The starting design is an 86-residue minibinder that lies against a CpXC domain-containing protein from Actinomycetes, using its strands, their adjoining loops and its second helix.

Target sequence: MKIRCACGNLVRDQTDFIPYKARVIADQDWSDALDALDADQLWSLSRTMWQCTECGRLFIEDHDDRLRVFAPDSPAAPSDLLRSVHRDAWKRPLVGHWRTWTSASDGPPGELWWGIGVADEGMEDFDRWEDLERRYYEVFERLRGGGLLRSAFLRRGGDMVHEWPSP

Starting binder sequence: GIPPFAHILYLEVELEEEGDKLIFNVDLLLEGVPKPIYMELEVEKGNLSESEIFEKLREQVKERFPGYLKIIDNIMRIVKYLYVNR

Computed backbone of the complex, before any changes:
Amino acid sequence: MKIRCACGNLVRDQTDFIPYKARVIADQDWSDALDALDADQLWSLSRTMWQCTECGRLFIEDHDDRLRVFAPDSPAAPSDLLRSVHRDAWKRPLVGHWRTWTSASDGPPGELWWGIGVADEGMEDFDRWEDLERRYYEVFERLRGGGLLRSAFLRRGGDMVHEWPSP
Amino acid sequence: GIPPFAHILYLEVELEEEGDKLIFNVDLLLEGVPKPIYMELEVEKGNLSESEIFEKLREQVKERFPGYLKIIDNIMRIVKYLYVNR
């Protein structure tokens, strides 16, 4: 999904792990959220909010699933209001995938991904399996050693080449 | 099977139009599911209202992902966006 901000920035939403998206739960529903027994119950109590990383505008879904927009009062407003309480210590997935079939995409068959938009780090494309595999383990060891890894896997088509934590 | 708390690692939807037919191609990667999920949603516009079109498409997503409200809603959010901006 893409939101076109009035400032010209494009707010992208393709994963659960982006630092400018959050779920909003009304205080009136907080006890129900604490008692939620499954993910669907928790999801249904909440609404999505996004923040433009360039200008700080907030986007929230209203009760009718319409986007409502709120602009900050000043250009000094922070644009990182929805980031994890762990800040830079938030744990991220590492995903390595080598596609073995033709898709609508005309990009390289190899993809490595471990987050969105921290200093343009966190997504790399590969034309050669050996380069993807080498880079996957480099990033894996860096993230694991830094305590920043939530989960990792490397797949070649349907074959799981590596998975962490181990099953 | 899909884990009950599967996180969306990657989701993209593309819209194709063939005359009166709308085709949405879904590419979904879930944490804990080894293969990407590819699926196609389609509807004939005919005399259907916007809400009727979205309900028919939501029924197709729900049939594939019964009891996975987050997945259904994230797919439908992109479907609605693509439809409105087509």

On the binder's first strand, L9 rests among the target's F17, P93, V95 and F153, while loop residue E31 pairs with target R150. From the helix, K70 and R77 form salt bridges with target D16 and E61, respectively. All structures and effects on binding described here are computed rather than measured. Each candidate is compared with the template, the best design so far, from which it is made.

The predicted affinity conferred by L9S and D73V roughly equals that of the template, which is retained. Serine gives up most of the leucine's hydrophobic packing, and valine loses a hydrogen bond to target W43. Binder Y10 gains hydrogen bonds to target Q14 and H97, which may compensate.

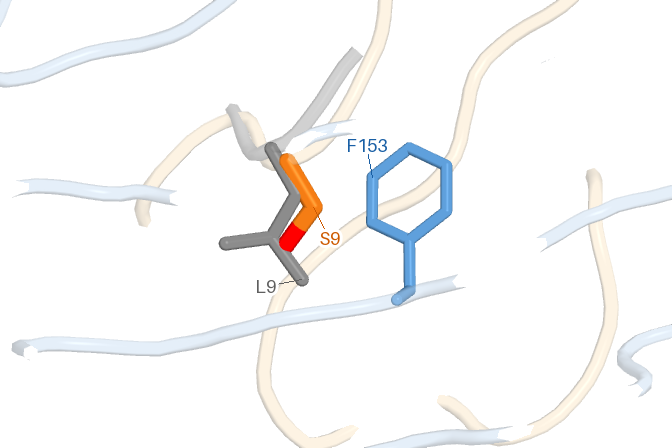
L9S near target F153, with the old binder laid onto the new pose, the old side chain gray, the new one orange and the target blue. The close-ups each come from a single predicted structure, whose polar contacts are dashed; the text follows the consensus of the predictions, so the two can differ.

Introducing E12V and Y81W keeps the modelled affinity about level, and neither is adopted. Position 12 loses only a glancing contact with target Q14. Tryptophan lies against target K2 as tyrosine does, adding a hydrogen bond to its backbone without evident benefit.

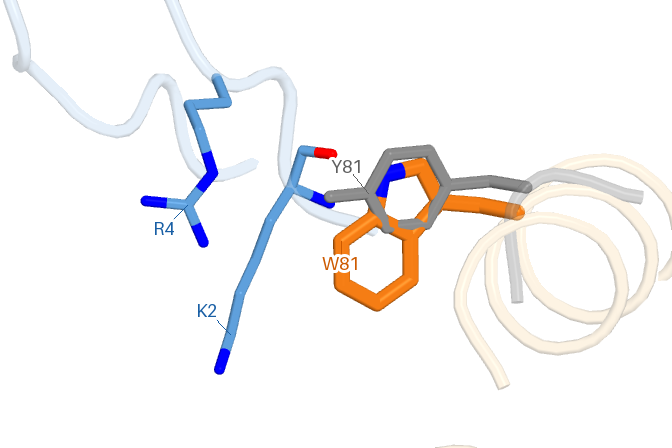
Y81W beside target K2 and R4.

In the L9F and Y10M candidate, predicted recognition of the target is essentially unchanged, so the template stands. Phenylalanine occupies much the same hydrophobic patch as leucine, exchanging target F17 for W113, and methionine, like the tyrosine it replaces, only grazes the surface.

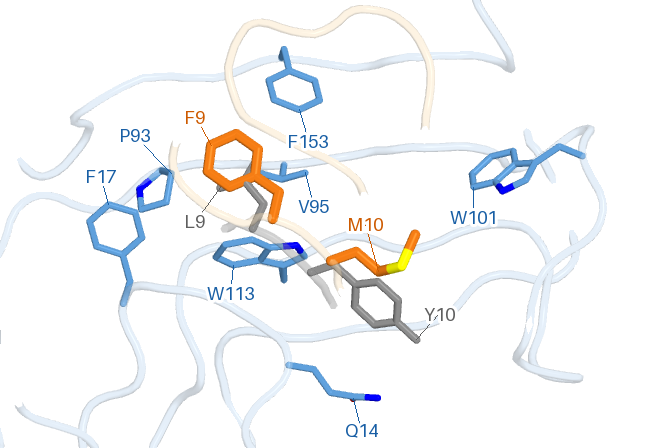
L9F and Y10M among target Q14, F17, P93, V95, W101, W113 and F153.

Carrying K21R and L29Q, the binder is predicted to bind better than the template, and both mutations are kept. Neither side chain at binder position 21 makes a steady target contact. On the second strand, Q29 preserves the packing against target F153 and adds a hydrogen bond to target R155, which also gains a salt bridge with binder D27. This polar network is the likelier cause, although the mutations are not tested separately.

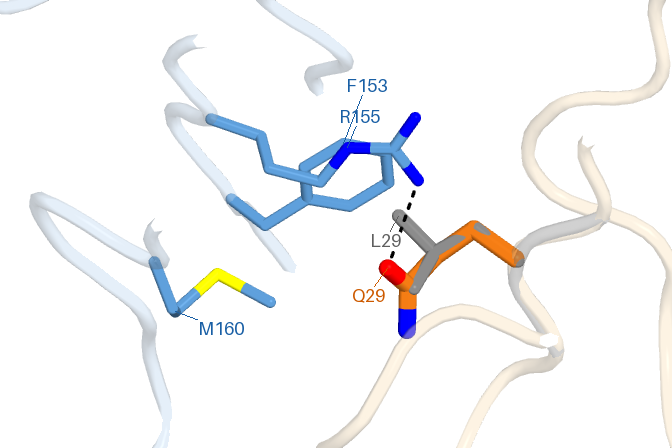
L29Q near target F153, R155 and M160, with the old binder laid onto the new pose.

The computed affinity conferred by L69T and I78S exceeds that of the template, and this candidate replaces it. Both helix positions actually loosen their contacts, 69 with target D40 and 78 with target M1. Elsewhere, binder F5 gains packing against target D40 and W43, while binder L9 loses target F17 and P93. These mixed changes do not readily explain the gain.

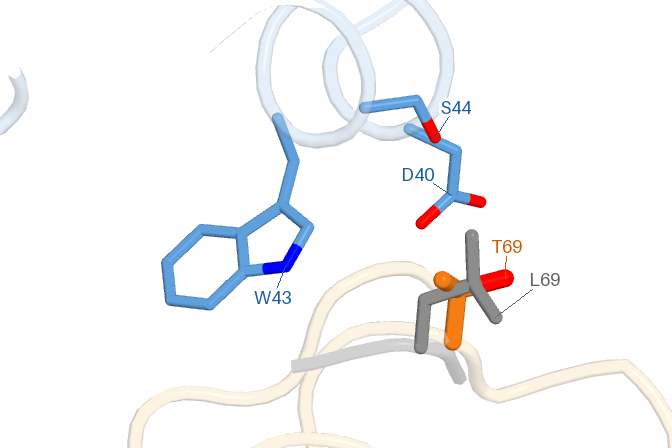
L69T beside target D40, W43 and S44.

Introducing N25I and R77I sharply lowers the expected affinity, and the pair is discarded. No reliable binding arrangement emerges. In the template, N25 touches target W101, while R77 forms salt bridges with target D13 and E61 and a hydrogen bond with T48. Isoleucine cannot supply these polar interactions, a plausible cause, though N25I may contribute.

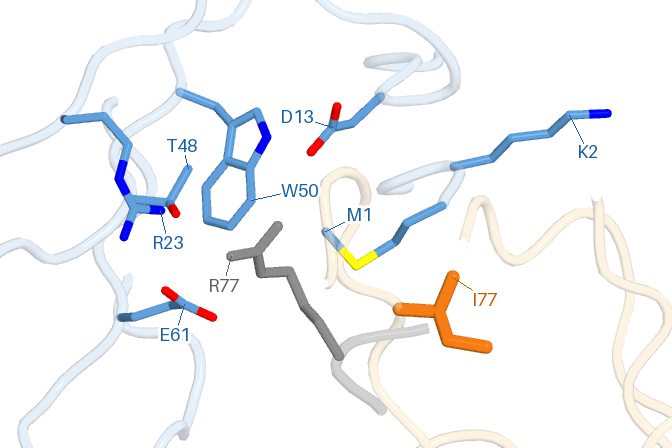
R77I laid onto the earlier pose, near target M1, D13, T48, W50 and E61.

In the K70F and Y81L candidate, predicted recognition is far poorer, and the template is unchanged. The binder cannot be placed with confidence. Phenylalanine removes the charge that pairs K70 with target D16, and leucine lacks the hydroxyl available to Y81 for its bond to the backbone of target R4. Either loss could matter.

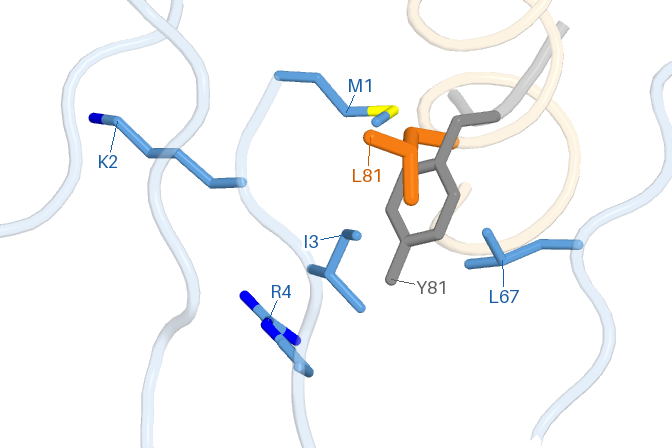
Y81L laid onto the earlier pose, near target M1, K2, I3, R4 and L67.

Carrying Y10F and R77H, the binder is expected to bind much like the template, which stays in place. F10 loses the hydrogen bond to target H97 but packs against V95, H97 and F153. H77 gives up the salt bridges yet still lies against target M1 and W50 and hydrogen bonds to E61, suggesting that another suitably placed polar group can stand in for arginine.

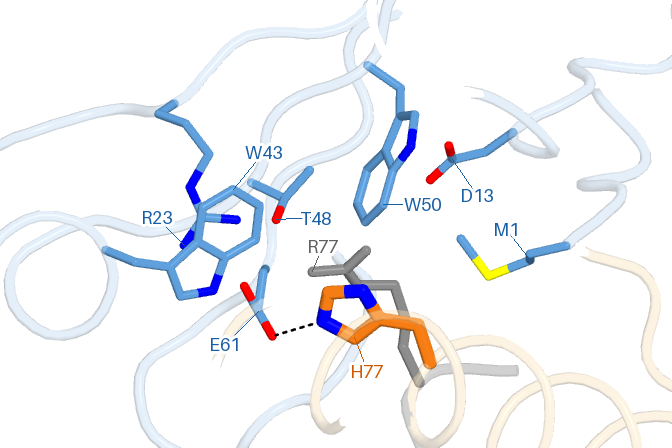
R77H among target M1, D13, T48, W50 and E61.

The modelled affinity conferred by Y10V and N25Q approximately matches the template's, and neither is carried forward. V10 maintains contact with target H97 and F153, and Q25 with target W101. The tyrosine's hydrogen bond again appears dispensable when nonpolar packing remains.

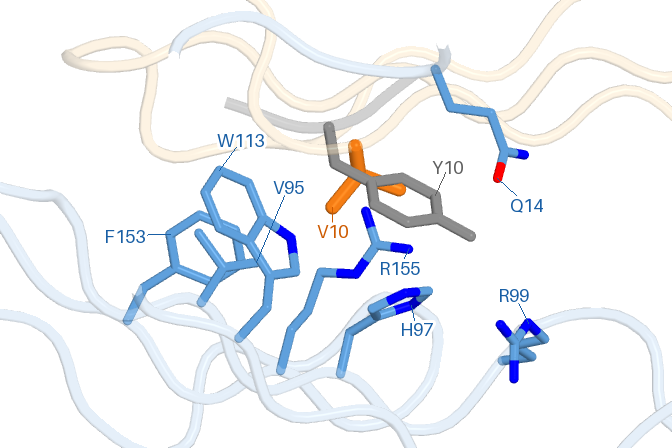
Y10V near target V95, H97 and F153.

Introducing Y10I and S78I raises the predicted affinity, making this candidate the template. I10 fits against target V95, H97 and F153, while the restored I78 regains packing with target M1. Binder L9 also recovers target F17 and P93. A branched hydrophobic residue suits both a strand and this largely nonpolar patch, but the gain cannot be assigned to either mutation alone.

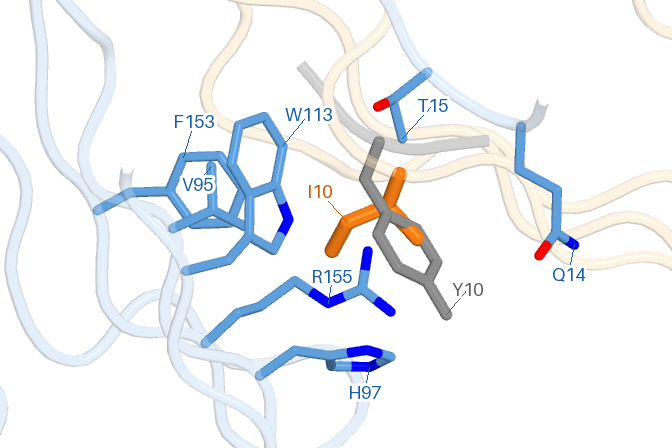
Y10I near target V95, H97, W113 and F153.

In the L9I and N25F candidate, computed recognition is poorer, and both mutations are dropped. I9 keeps target F17, V95 and F153 but no longer reaches P93 or W113, and F25 loses steady contact with target W101. Since an earlier template tolerates serine or phenylalanine at position 9, the change at 25 may bear part of the cost.

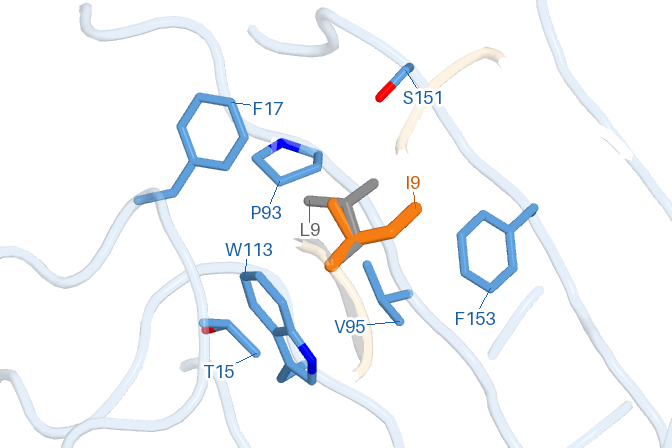
L9I among target F17, P93, V95, W113 and F153.

Carrying E31W and R77N, the binder is predicted to bind far worse than the template, which is kept. W31 rests against target S151 and P165 but forfeits the salt bridge to R150. The short N77 retains only target M1, losing D13, T48, W50 and E61. Removing charge pairs at separate sites probably accounts for the large decline.

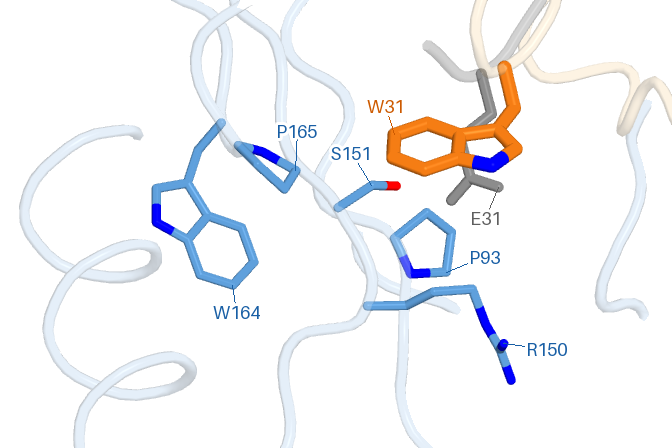
E31W beside target R150, S151 and P165.

The expected affinity conferred by I10K and N74L trails the template's by a wide margin, and the candidate is set aside. K10 gains a hydrogen bond to target H97 and a salt bridge to E111, and L74 packs against target W43. However, position 10 loses target V95 and F153, and binder L9 loses target V95 and W113. The new polar contacts seem a poor exchange for this hydrophobic packing, though N74L may share the responsibility.

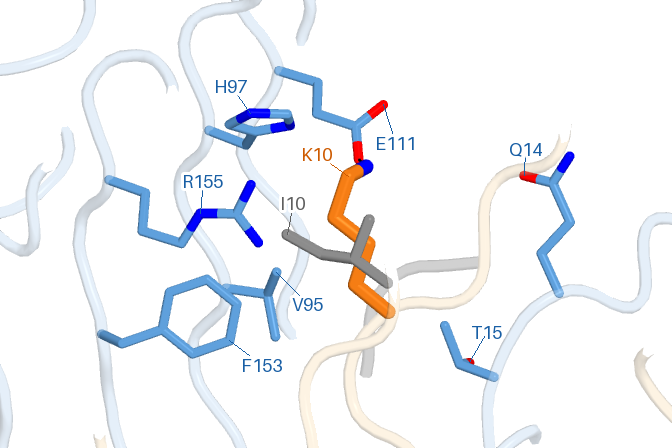
I10K near target V95, H97, E111 and F153.

Introducing E14D and Y81V leaves the predicted affinity about the same, and the template is retained. The shorter D14 still touches target W101 but loses its hydrogen bonds to S103, and V81 only brushes target M1. The lost contacts therefore appear to contribute little, which points toward K70F as the more damaging partner of Y81L earlier.

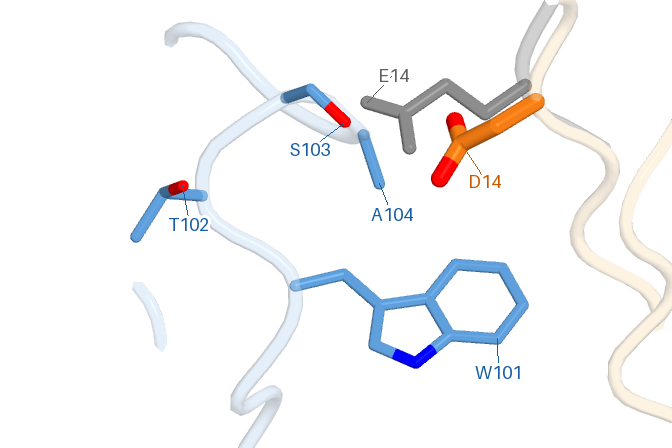
E14D beside target W101, T102, S103 and A104.

In the K70L and R77V candidate, modelled recognition is far poorer, and neither mutation is kept. No dependable complex is obtained. Both replacements are nonpolar, so the likely cause is that the helix can no longer pair with the target's acidic D13, D16 and E61.

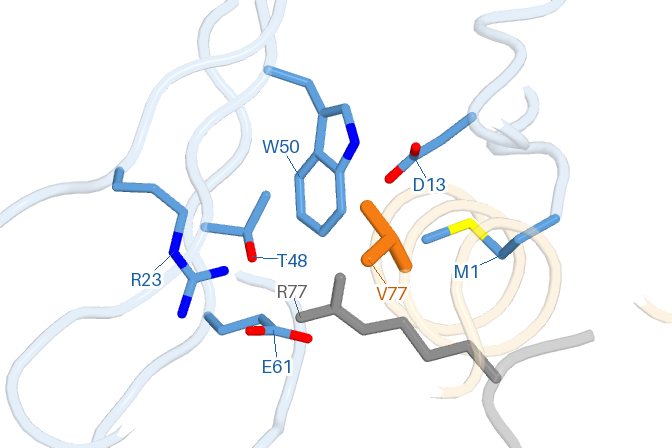
R77V laid onto the earlier pose, near target M1, D13, T48, W50 and E61.

The best design overall carries Y10I, K21R, L29Q and L69T, with position 78 back at its original isoleucine. It is predicted to bind far better than the starting design, and its interface is modelled with confidence.

Final binder sequence: GIPPFAHILILEVELEEEGDRLIFNVDLQLEGVPKPIYMELEVEKGNLSESEIFEKLREQVKERFPGYTKIIDNIMRIVKYLYVNR

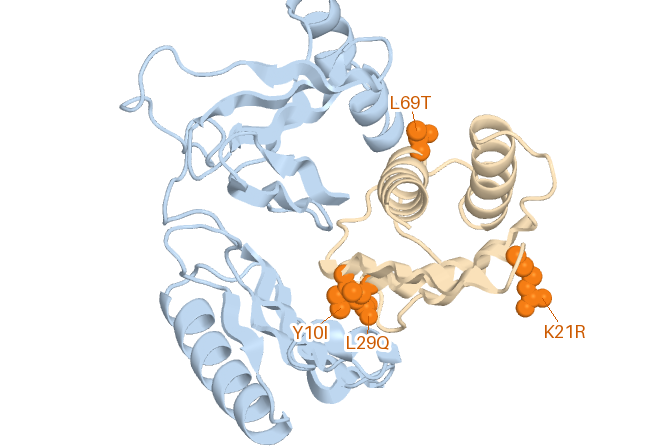
The final complex, with the target pale blue, the binder pale orange and the side chains that differ from the start as orange spheres.

The predictions favor a binder that combines hydrophobic strand packing with complementary charges. Leucine at binder position 9 and isoleucine at 10 cover the target surface around V95 and F153, and other nonpolar residues are tolerated at 10. Nearby, Q29 and D27 offer polar partners to target R155, and E31 pairs with target R150. On the helix, the favored arrangement has lysine at 70 facing target D16, and at 77 a polar side chain that reaches target E61, either arginine or, in one candidate, histidine. Binder positions 14 and 81 appear more forgiving.

The changes to avoid, on these predictions, are nonpolar residues at binder positions 70 and 77, a short asparagine at 77, lysine at 10, and possibly hydrophobic replacements at 25 and 31. Because every candidate carries a pair of mutations, these preferences for individual positions remain inferences.